The target is a bacterial chromate reductase: MNAASDNNQDIKILAFAGSLRSGSYNKAILRAAKKLAPKSMNIHIFDLEGIPLYNADVEANGDPGRVMEFKEAIRRSDGLLIATPEYNHGVPAVTKNAIDWASRPAKNAPLNEKPVGILGASPGRTGSARGQSQLRQAFEFTNSYCMPQPEILVSLAHKKFDNDGALTDETTRKYLEKYLEALYDWINKFSDQ

The starting nanobody, numbered sequentially along its chain like the target: QLQLQESGPGLVKPSETLSLTCTVSGGSVANGNKIWGWIRQPPGKGLEWIGHIRYGGSTKYNPSLENRVTISVDTSKNQFSLKLSSVTAADTAVYYCARLARRDLEVVHRGQGTLVTVSS

Predicted structure:
């Protein structure tokens, strides 16, 4: 039956980088992802600026305005794309704090049953591998559907972006394109099941 | 486990508004990755799609009904609803709420259905 003529194949992705710094490679990789995304994938980049540290006393008085905006953007999305750096062999405070807020309230949280893609960029050799691994553990508790493969671990990021933050490395561009195709399929997998 | 339960009056007078609510448990209506719909089956006829809604997204209606149909979401109660105005005897049917597949709008989960009779 052709009851709906609209294209239900289009997906909305909420993306954010686990960094507040304007020159972050993780913000840069998200901008590259937005430019490379297939036509059916609409990536909206949310800036975490203005989100306070999670505090249950703050939550009890009502979510702060930026937190309300963040949670609502997650709820409206078909899935998430999170670009995280790695600090001290782990997930950065900014990244984890965003997850902590988005996991609230525990019942019917914005993260519940939400498909998630993770990637990361680092000037070092690991491409935020440990930060990404640590972040995956949080999604076990939030009941989020974190995509297990493929991974994007952009090492030596300072050599792969120009001074304006544009992605210049062709191998990384190709991997990112394939990653976005996989994320599209991942998201659709859960909308039909 | 996702469960859907219809509720509302089983008898509606002609020219009035049919109003039904679907209570969702085992999942959230406030998830843009989900499509929530209403379908009905008039006596002796096949299933008819009424419309559907995505939280934070589009609302679509069957063109034959669109002037009379409103579908909405109440996140605080984890419910979505149907209002069908100016009913006639032709609107007598079993009404189902459902979660629809994104790709082809086929029913993935359905409530048990509720009979609504339009009669004086």
């Amino acid at each position: 039956m052709n009851a709906a003529s609209d294209n239900n194949q289009d997906i909305k992705i909420l993306a954010f980088a686990g960094s507040l710094r304007s020159g972050s490679y993780n913000k840069a990789i998200l901008r590259a992802a937005k430019k490379l995304a297939p036509k059916s994938m609409n990536i909206h980049i949310f800036d975490l600026e203005g989100i306070p540290l999670y505090n249950a006393d703050v939550e009890a008085n009502g979510d702060p305005g930026r937190v309300m905006e963040f949670k609502e953007a997650i709820r409206r999305s078909d899935g998430l794309l999170i670009a995280t750096p790695e600090y001290n062999h782990g997930v950065p405070a900014v990244t984890k704090n965003a997850i902590d807020w988005a996991s609230r309230p525990a019942k019917n949280a914005p993260l519940n049953e939400k498909p998630v893609g993770i990637l990361g960029a680092s000037p070092g050799r690991t491409g935020s591998a440990r930060g990404q691994s640590q972040l995956r553990q949080a999604f076990e508790f939030t009941n989020s559907y974190c995509m297990p493969q493929p991974e994007i671990l952009v090492s030596l990021a300072h050599k792969k972006f120009d001074n304006d933050g544009a992605l210049t490395d062709e191998t990384t561009r190709k991997y990112l394109e394939k990653y976005l195709e996989a994320l599209y399929d991942w998201i659709n997998k859960f909308s039909d099941q | 486990q996702l469960q859907l339960q219809e509720s509302g009056p089983g008898l509606v007078k002609p020219s009035e508004t049919l109003s039904l609510t679907c209570t969702v448990s085992g999942g959230s209506v406030a998830n843009g990755n989900k499509i929530w719909g209403w379908i009905r089956q008039p006596p002796g006829k096949g299933l008819e799609w009424i419309g559907h809604i995505r939280y934070g997204g589009s609302t679509k209606y069957n063109p034959s009904l669109e002037n009379r149909v409103t579908i909405s979401v109440d996140t605080s109660k984890n419910q979505f609803s149907l209002k069908l105005s100016s009913v006639t005897a032709a609107d007598t049917a079993v009404y189902y709420c459902a979660r629809l597949a994104r790709r082809d709008l086929e029913v993935v989960h359905r409530g048990q259905g509720t009979l609504v009779t339009v009669s004086s």

All structures and binding effects here were computed rather than measured.

The first variant carried L105G in the binder's CDR3, where leucine grazed the target's A4 and N8. Our model suggested that the substitution did not affect recognition of the target. Glycine brushed the target's A4 and S5, so the leucine side chain probably contributed little. The starting design remained the template, the best design so far and the basis for the next variant.

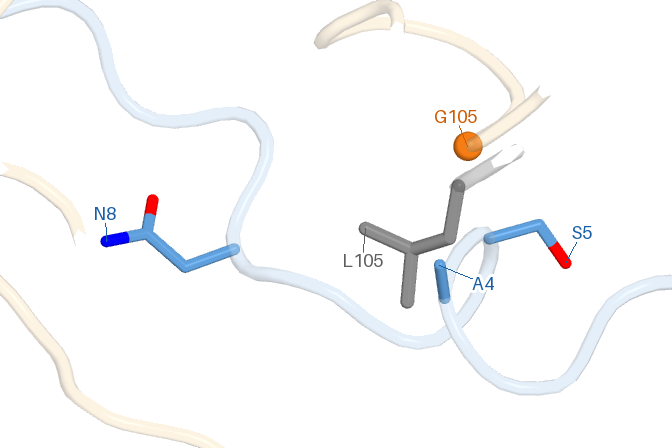
L105G near target A4, S5 and N8, with the old side chain in gray, the new residue in orange and the target in blue. Dashes in these pictures mark polar contacts in a single prediction; a bond that most other predictions lack is treated as absent in the text.

G27Y replaced a CDR1 glycine that lightly touched the target's N108. Predictions indicated that it might render the binder far less potent at binding than the template. No reliable bound structure emerged. The loop may have lacked room for a ring, or needed glycine's backbone freedom.

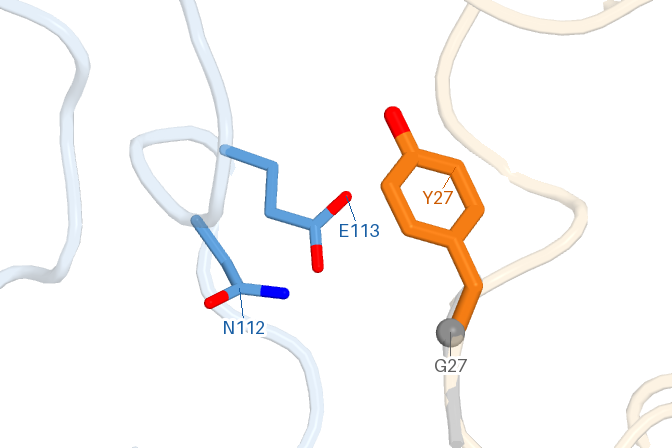
G27Y beside target N112 and E113.

N33D altered a CDR1 asparagine that rested against the target's D78. With this substitution, the modelled association seemed to deteriorate sharply, and the binder could not be placed with confidence. Aspartate is nearly the same shape as asparagine, making repulsion from D78 a plausible cause.

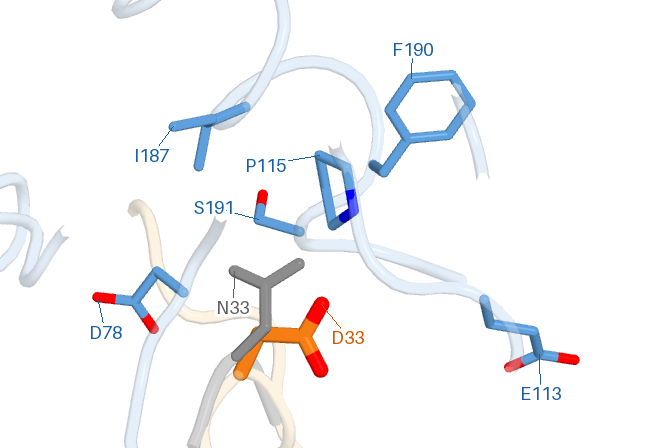
N33D among target residues including D78, E113 and S191.

In CDR2, G56E replaced a glycine whose backbone hydrogen-bonded to the target's K12. If this substitution were made, the model predicted, binding would probably be severely compromised. The bound arrangement was uncertain. Although glutamate can pair with lysine, adding a side chain may have disturbed a close backbone approach.

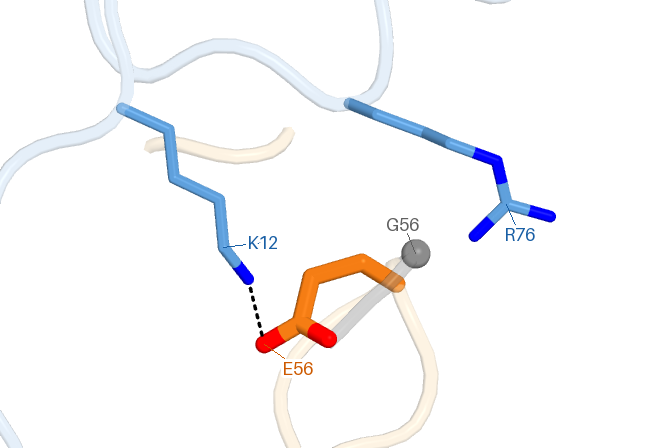
G56E with target K12 and R76.

Y55L changed the neighboring tyrosine, which hydrogen-bonded to the target's E72 and lay against E72, R75 and R76 on a helix. This binder was expected to bind far less avidly than the template. No convincing complex formed in the model, perhaps because leucine offered neither the hydroxyl nor the flat ring that suits arginine side chains.

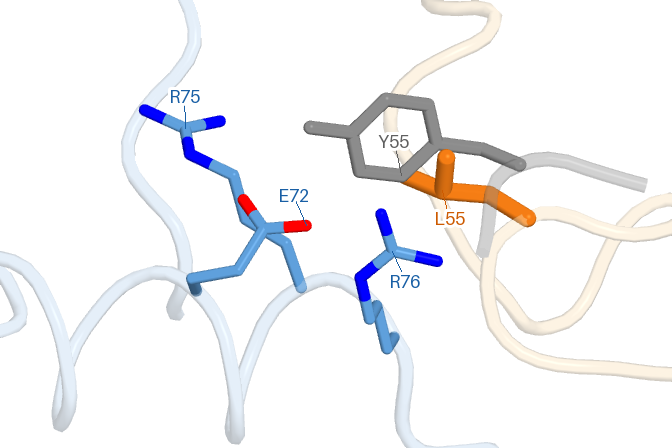
Y55L with target E72, R75 and R76.

N31D replaced a CDR1 asparagine that hydrogen-bonded to the target's K114. In the predictions, the variant looked like a much worse binder than the template. Without a dependable structure the reason stayed open, though the target's acidic E113, next to K114, may have disfavored a negative charge.

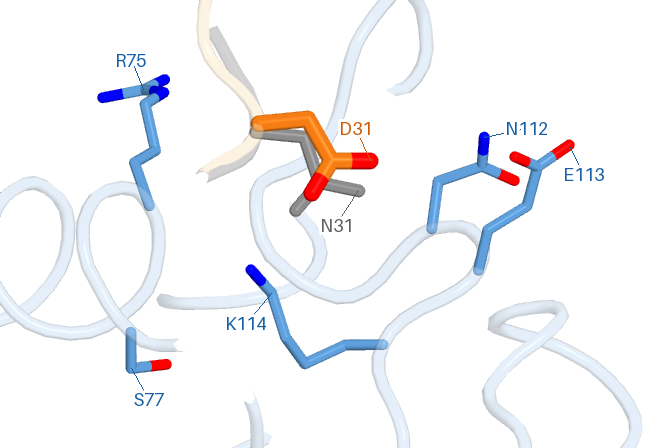
N31D near target R75, E113 and K114.

K34D reversed the charge of a CDR1 lysine that formed a salt bridge with the target's E113. Our model suggested that this greatly hindered recognition. It found no trustworthy placement for the binder, consistent with an attractive pair of charges becoming a repulsive one.

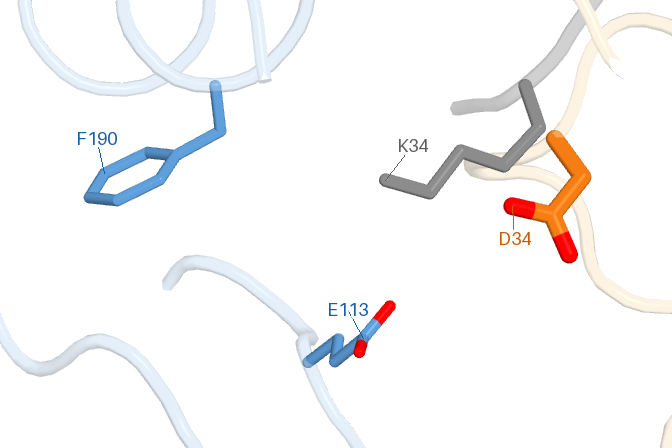
K34D with target E113 and F190.

A101V enlarged a CDR3 alanine that skimmed the target's S191 and D192. The calculations indicated that it might make the binder less potent than the template. Valine pressed against D192, but the backbone of the binder's R102 lost its hydrogen bond to that residue. The branched side chain may have nudged the loop out of position.

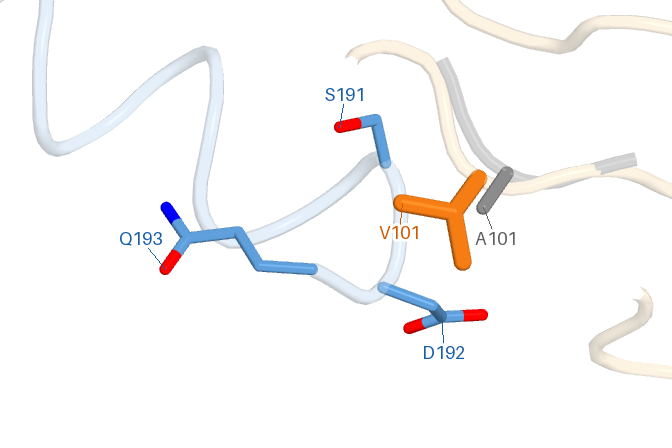
A101V beside target S191, D192 and Q193.

G57R put arginine at a CDR2 position with no consistent target contact. With it, the predicted association seemed to improve, and this variant became the template. R57 formed a salt bridge with the target's D78, hydrogen-bonded to the backbone of R76 and leaned on K12 despite their like charges. The binder's G56 switched its backbone bond from K12 to R76, its L105 met the target's M1, and its R102 lost a salt bridge to D78. Arginine's long reach apparently gained more than the rearrangement cost.

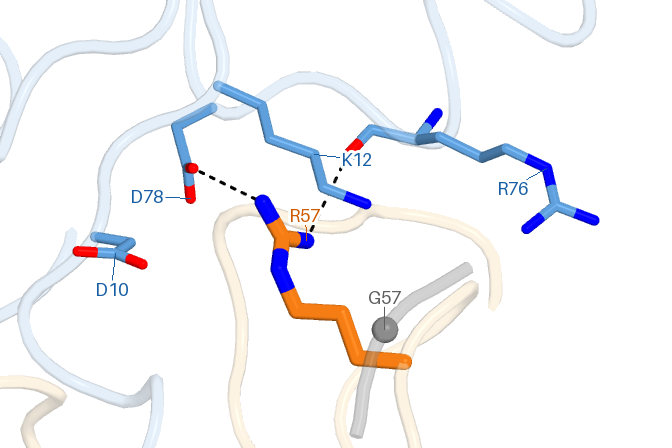
G57R among target D10, K12, R76 and D78.

R99N shortened a CDR3 arginine that hydrogen-bonded to the backbone of the target's Q193. Were it made, binding would probably be compromised, according to the model. Asparagine only grazed Q193, likely lacking the reach. Hydrogen bonds from the binder's G56 and R102 to the target's R76 and S191, respectively, also disappeared.

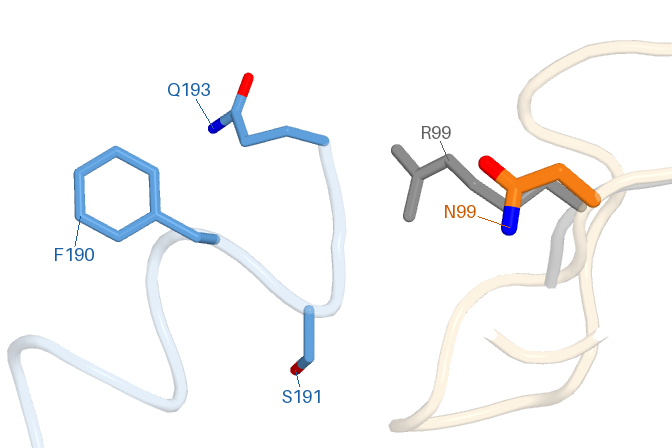
R99N with target F190, S191 and Q193.

The next variant combined I35L in CDR1 with D104N in CDR3, where the old residues made glancing contact with the target's N8 and M1, respectively. It was expected to bind more avidly than the template, and both substitutions were carried forward. L35 still only brushed N8, and N104 had no stable contact. The binder's R102 gained a backbone hydrogen bond to N8, while its L105 stopped packing against M1. The effect may have been indirect, and neither substitution could be credited alone.

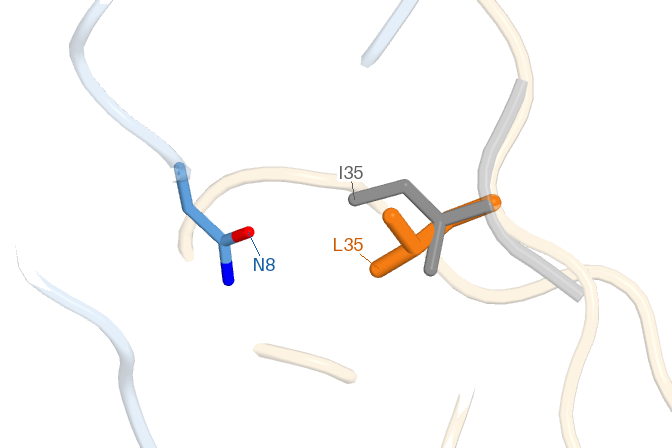
I35L beside target N8.

Y55S put serine in place of the binder's tyrosine lying across the target's E72, R75 and R76. The variant looked like a far worse binder in the predictions, which yielded no credible complex. Together with the leucine result, this suggested that neither a small hydroxyl-bearing side chain nor hydrophobic bulk could stand in for tyrosine.

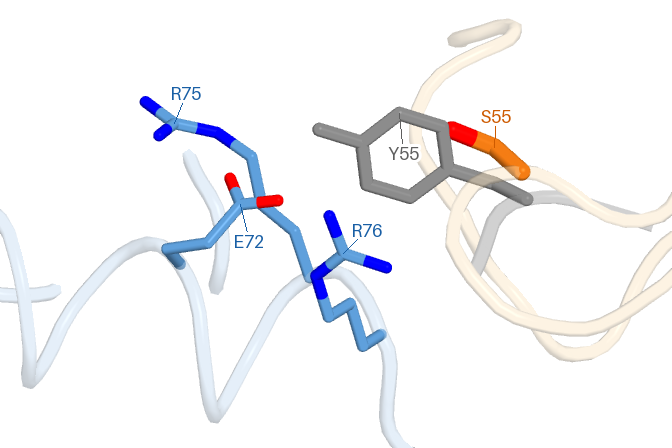
Y55S laid onto the earlier design's pose, with target E72, R75 and R76.

S28T added a methyl group to a CDR1 serine that sat against the target's N108. Our model suggested that this greatly enhanced recognition, and the variant became the template. T28 kept that packing, hydrogen-bonded to the target's N108 and N112, and bonded through its backbone to E113. The binder's K34 traded its E113 salt bridge for a hydrogen bond to the target's F190 backbone. Framework residue N78 also settled against N108, while the binder's V108 eased away from the target's Q193. Threonine's branching may have steadied the loop in a shape suited to these bonds.

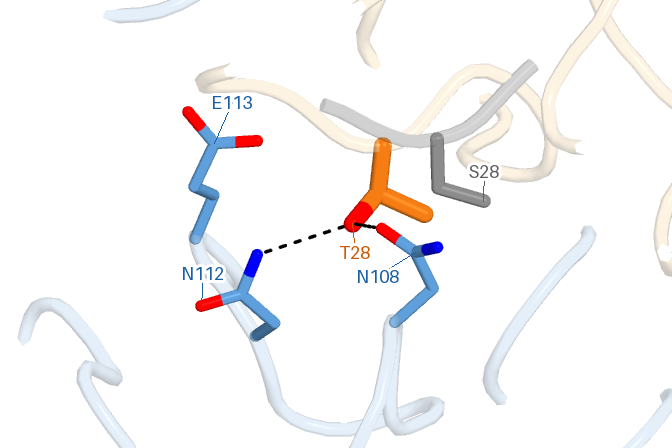
S28T with target N108, N112 and E113.

R102Q replaced a CDR3 arginine that hydrogen-bonded to the target's N8 backbone, N188 and S191, and through its own backbone to S191 and D192. Modelling indicated that it might leave the binder less potent than the template. Glutamine retained only packing against S191 and the backbone bond to D192. The binder's R54 and R103 also lost contacts with the target's D10 and N188, respectively. Glutamine was probably too short to link the target's N-terminal loop and C-terminal helix.

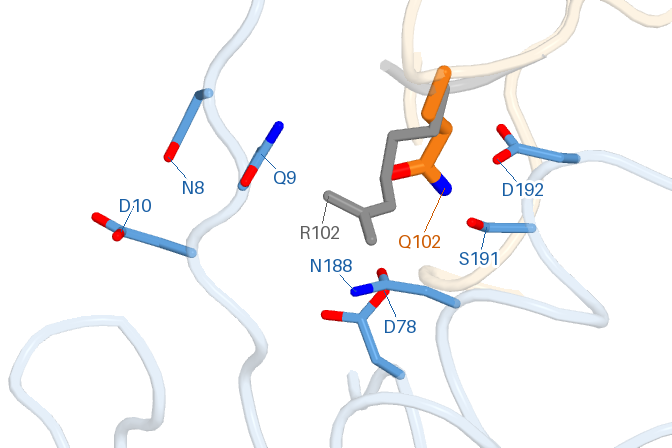
R102Q among target residues including N8, N188, S191 and D192.

R57G restored the original CDR2 glycine, removing the arginine that engaged the target's K12, R76 and D78. With this reversal, the computed association seemed to deteriorate greatly. Glycine scarcely reached K12, and the binder's T28 lost its bonds to the target's N112 and E113, although its K34 returned from F190 to E113. R57 therefore may have helped position CDR1 as well as its own loop.

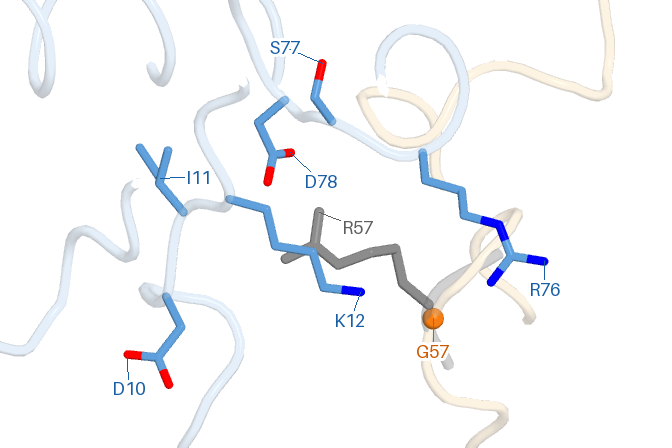
R57G near target K12, R76 and D78.

V108I enlarged a CDR3 valine that just reached the target's D192 and Q193. This binder was expected to bind about as avidly as the template, which was retained. Isoleucine nestled against both residues, and the binder's R99 gained a bond to the target's F190 backbone as its K34 switched from F190 to E113. The added packing brought no evident benefit, for reasons the contacts did not reveal.

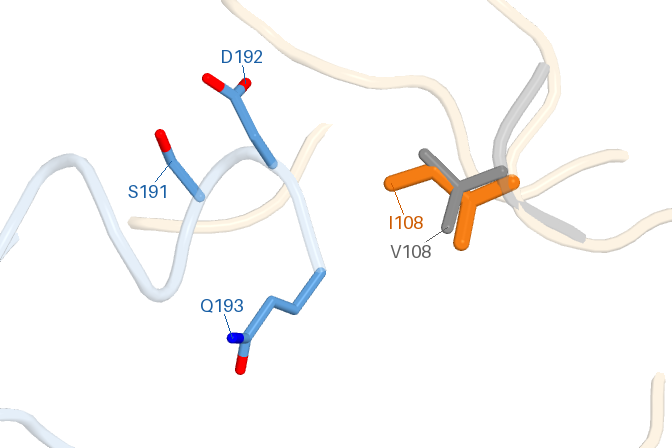
V108I with target S191, D192 and Q193.

N33K introduced a positive charge where the CDR1 asparagine rested against the target's D78 and S191. Our model suggested that it strongly hindered recognition. Lysine lay against the target's D78, E113 and P115 and bonded to the E113 backbone, and the binder's K34 and R102 regained salt bridges. However, the binder's T28 lost hydrogen bonds to the target's N108 and E113, and K34 lost its bond to F190. Since aspartate also fared badly, this position probably suited a compact, neutral side chain.

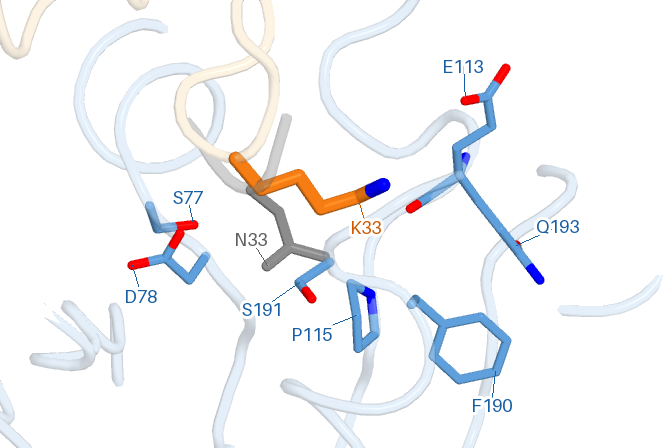
N33K among target residues including D78, E113, P115 and S191.

The best design carried S28T, I35L, G57R and D104N, had a confidently modelled interface and was predicted to bind far better than the start: QLQLQESGPGLVKPSETLSLTCTVSGGTVANGNKLWGWIRQPPGKGLEWIGHIRYGRSTKYNPSLENRVTISVDTSKNQFSLKLSSVTAADTAVYYCARLARRNLEVVHRGQGTLVTVSS

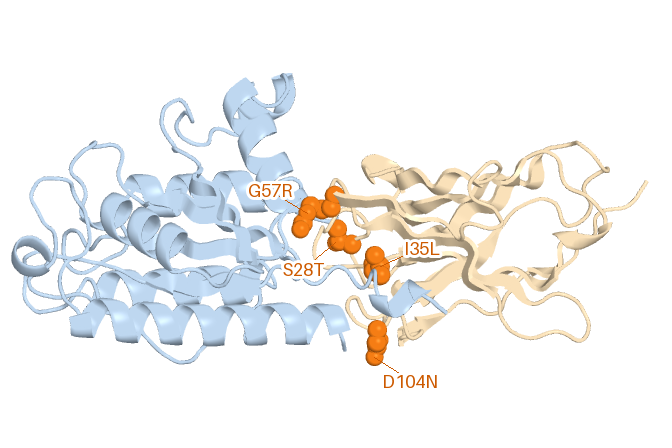
The final complex, with the target in pale blue, the binder in pale orange and the side chains that differ from the start as orange spheres.

Against this target, the predictions favored a largely polar interface spread over all three binder loops. In CDR1, they preferred threonine at 28 to bond with the target's N108, N112 and E113, neutral asparagines at 31 and 33, and lysine at 34. In CDR2, they favored tyrosine at 55 against the target's E72, R75 and R76, and arginine at 57 reaching D78. In CDR3, long arginines at 99 and 102 suited the target's C-terminal end, with a small alanine at 101, while positions 105 and 108 tolerated the substitutions tried.

The predictions disfavored acidic residues at binder positions 31, 33, 34 and 56, lysine at 33, large replacements for the glycines at 27 and 56, and shortening the arginines at 57, 99 and 102. Extra packing or salt bridges alone were no guarantee of better predicted binding, especially when neighboring hydrogen bonds were lost.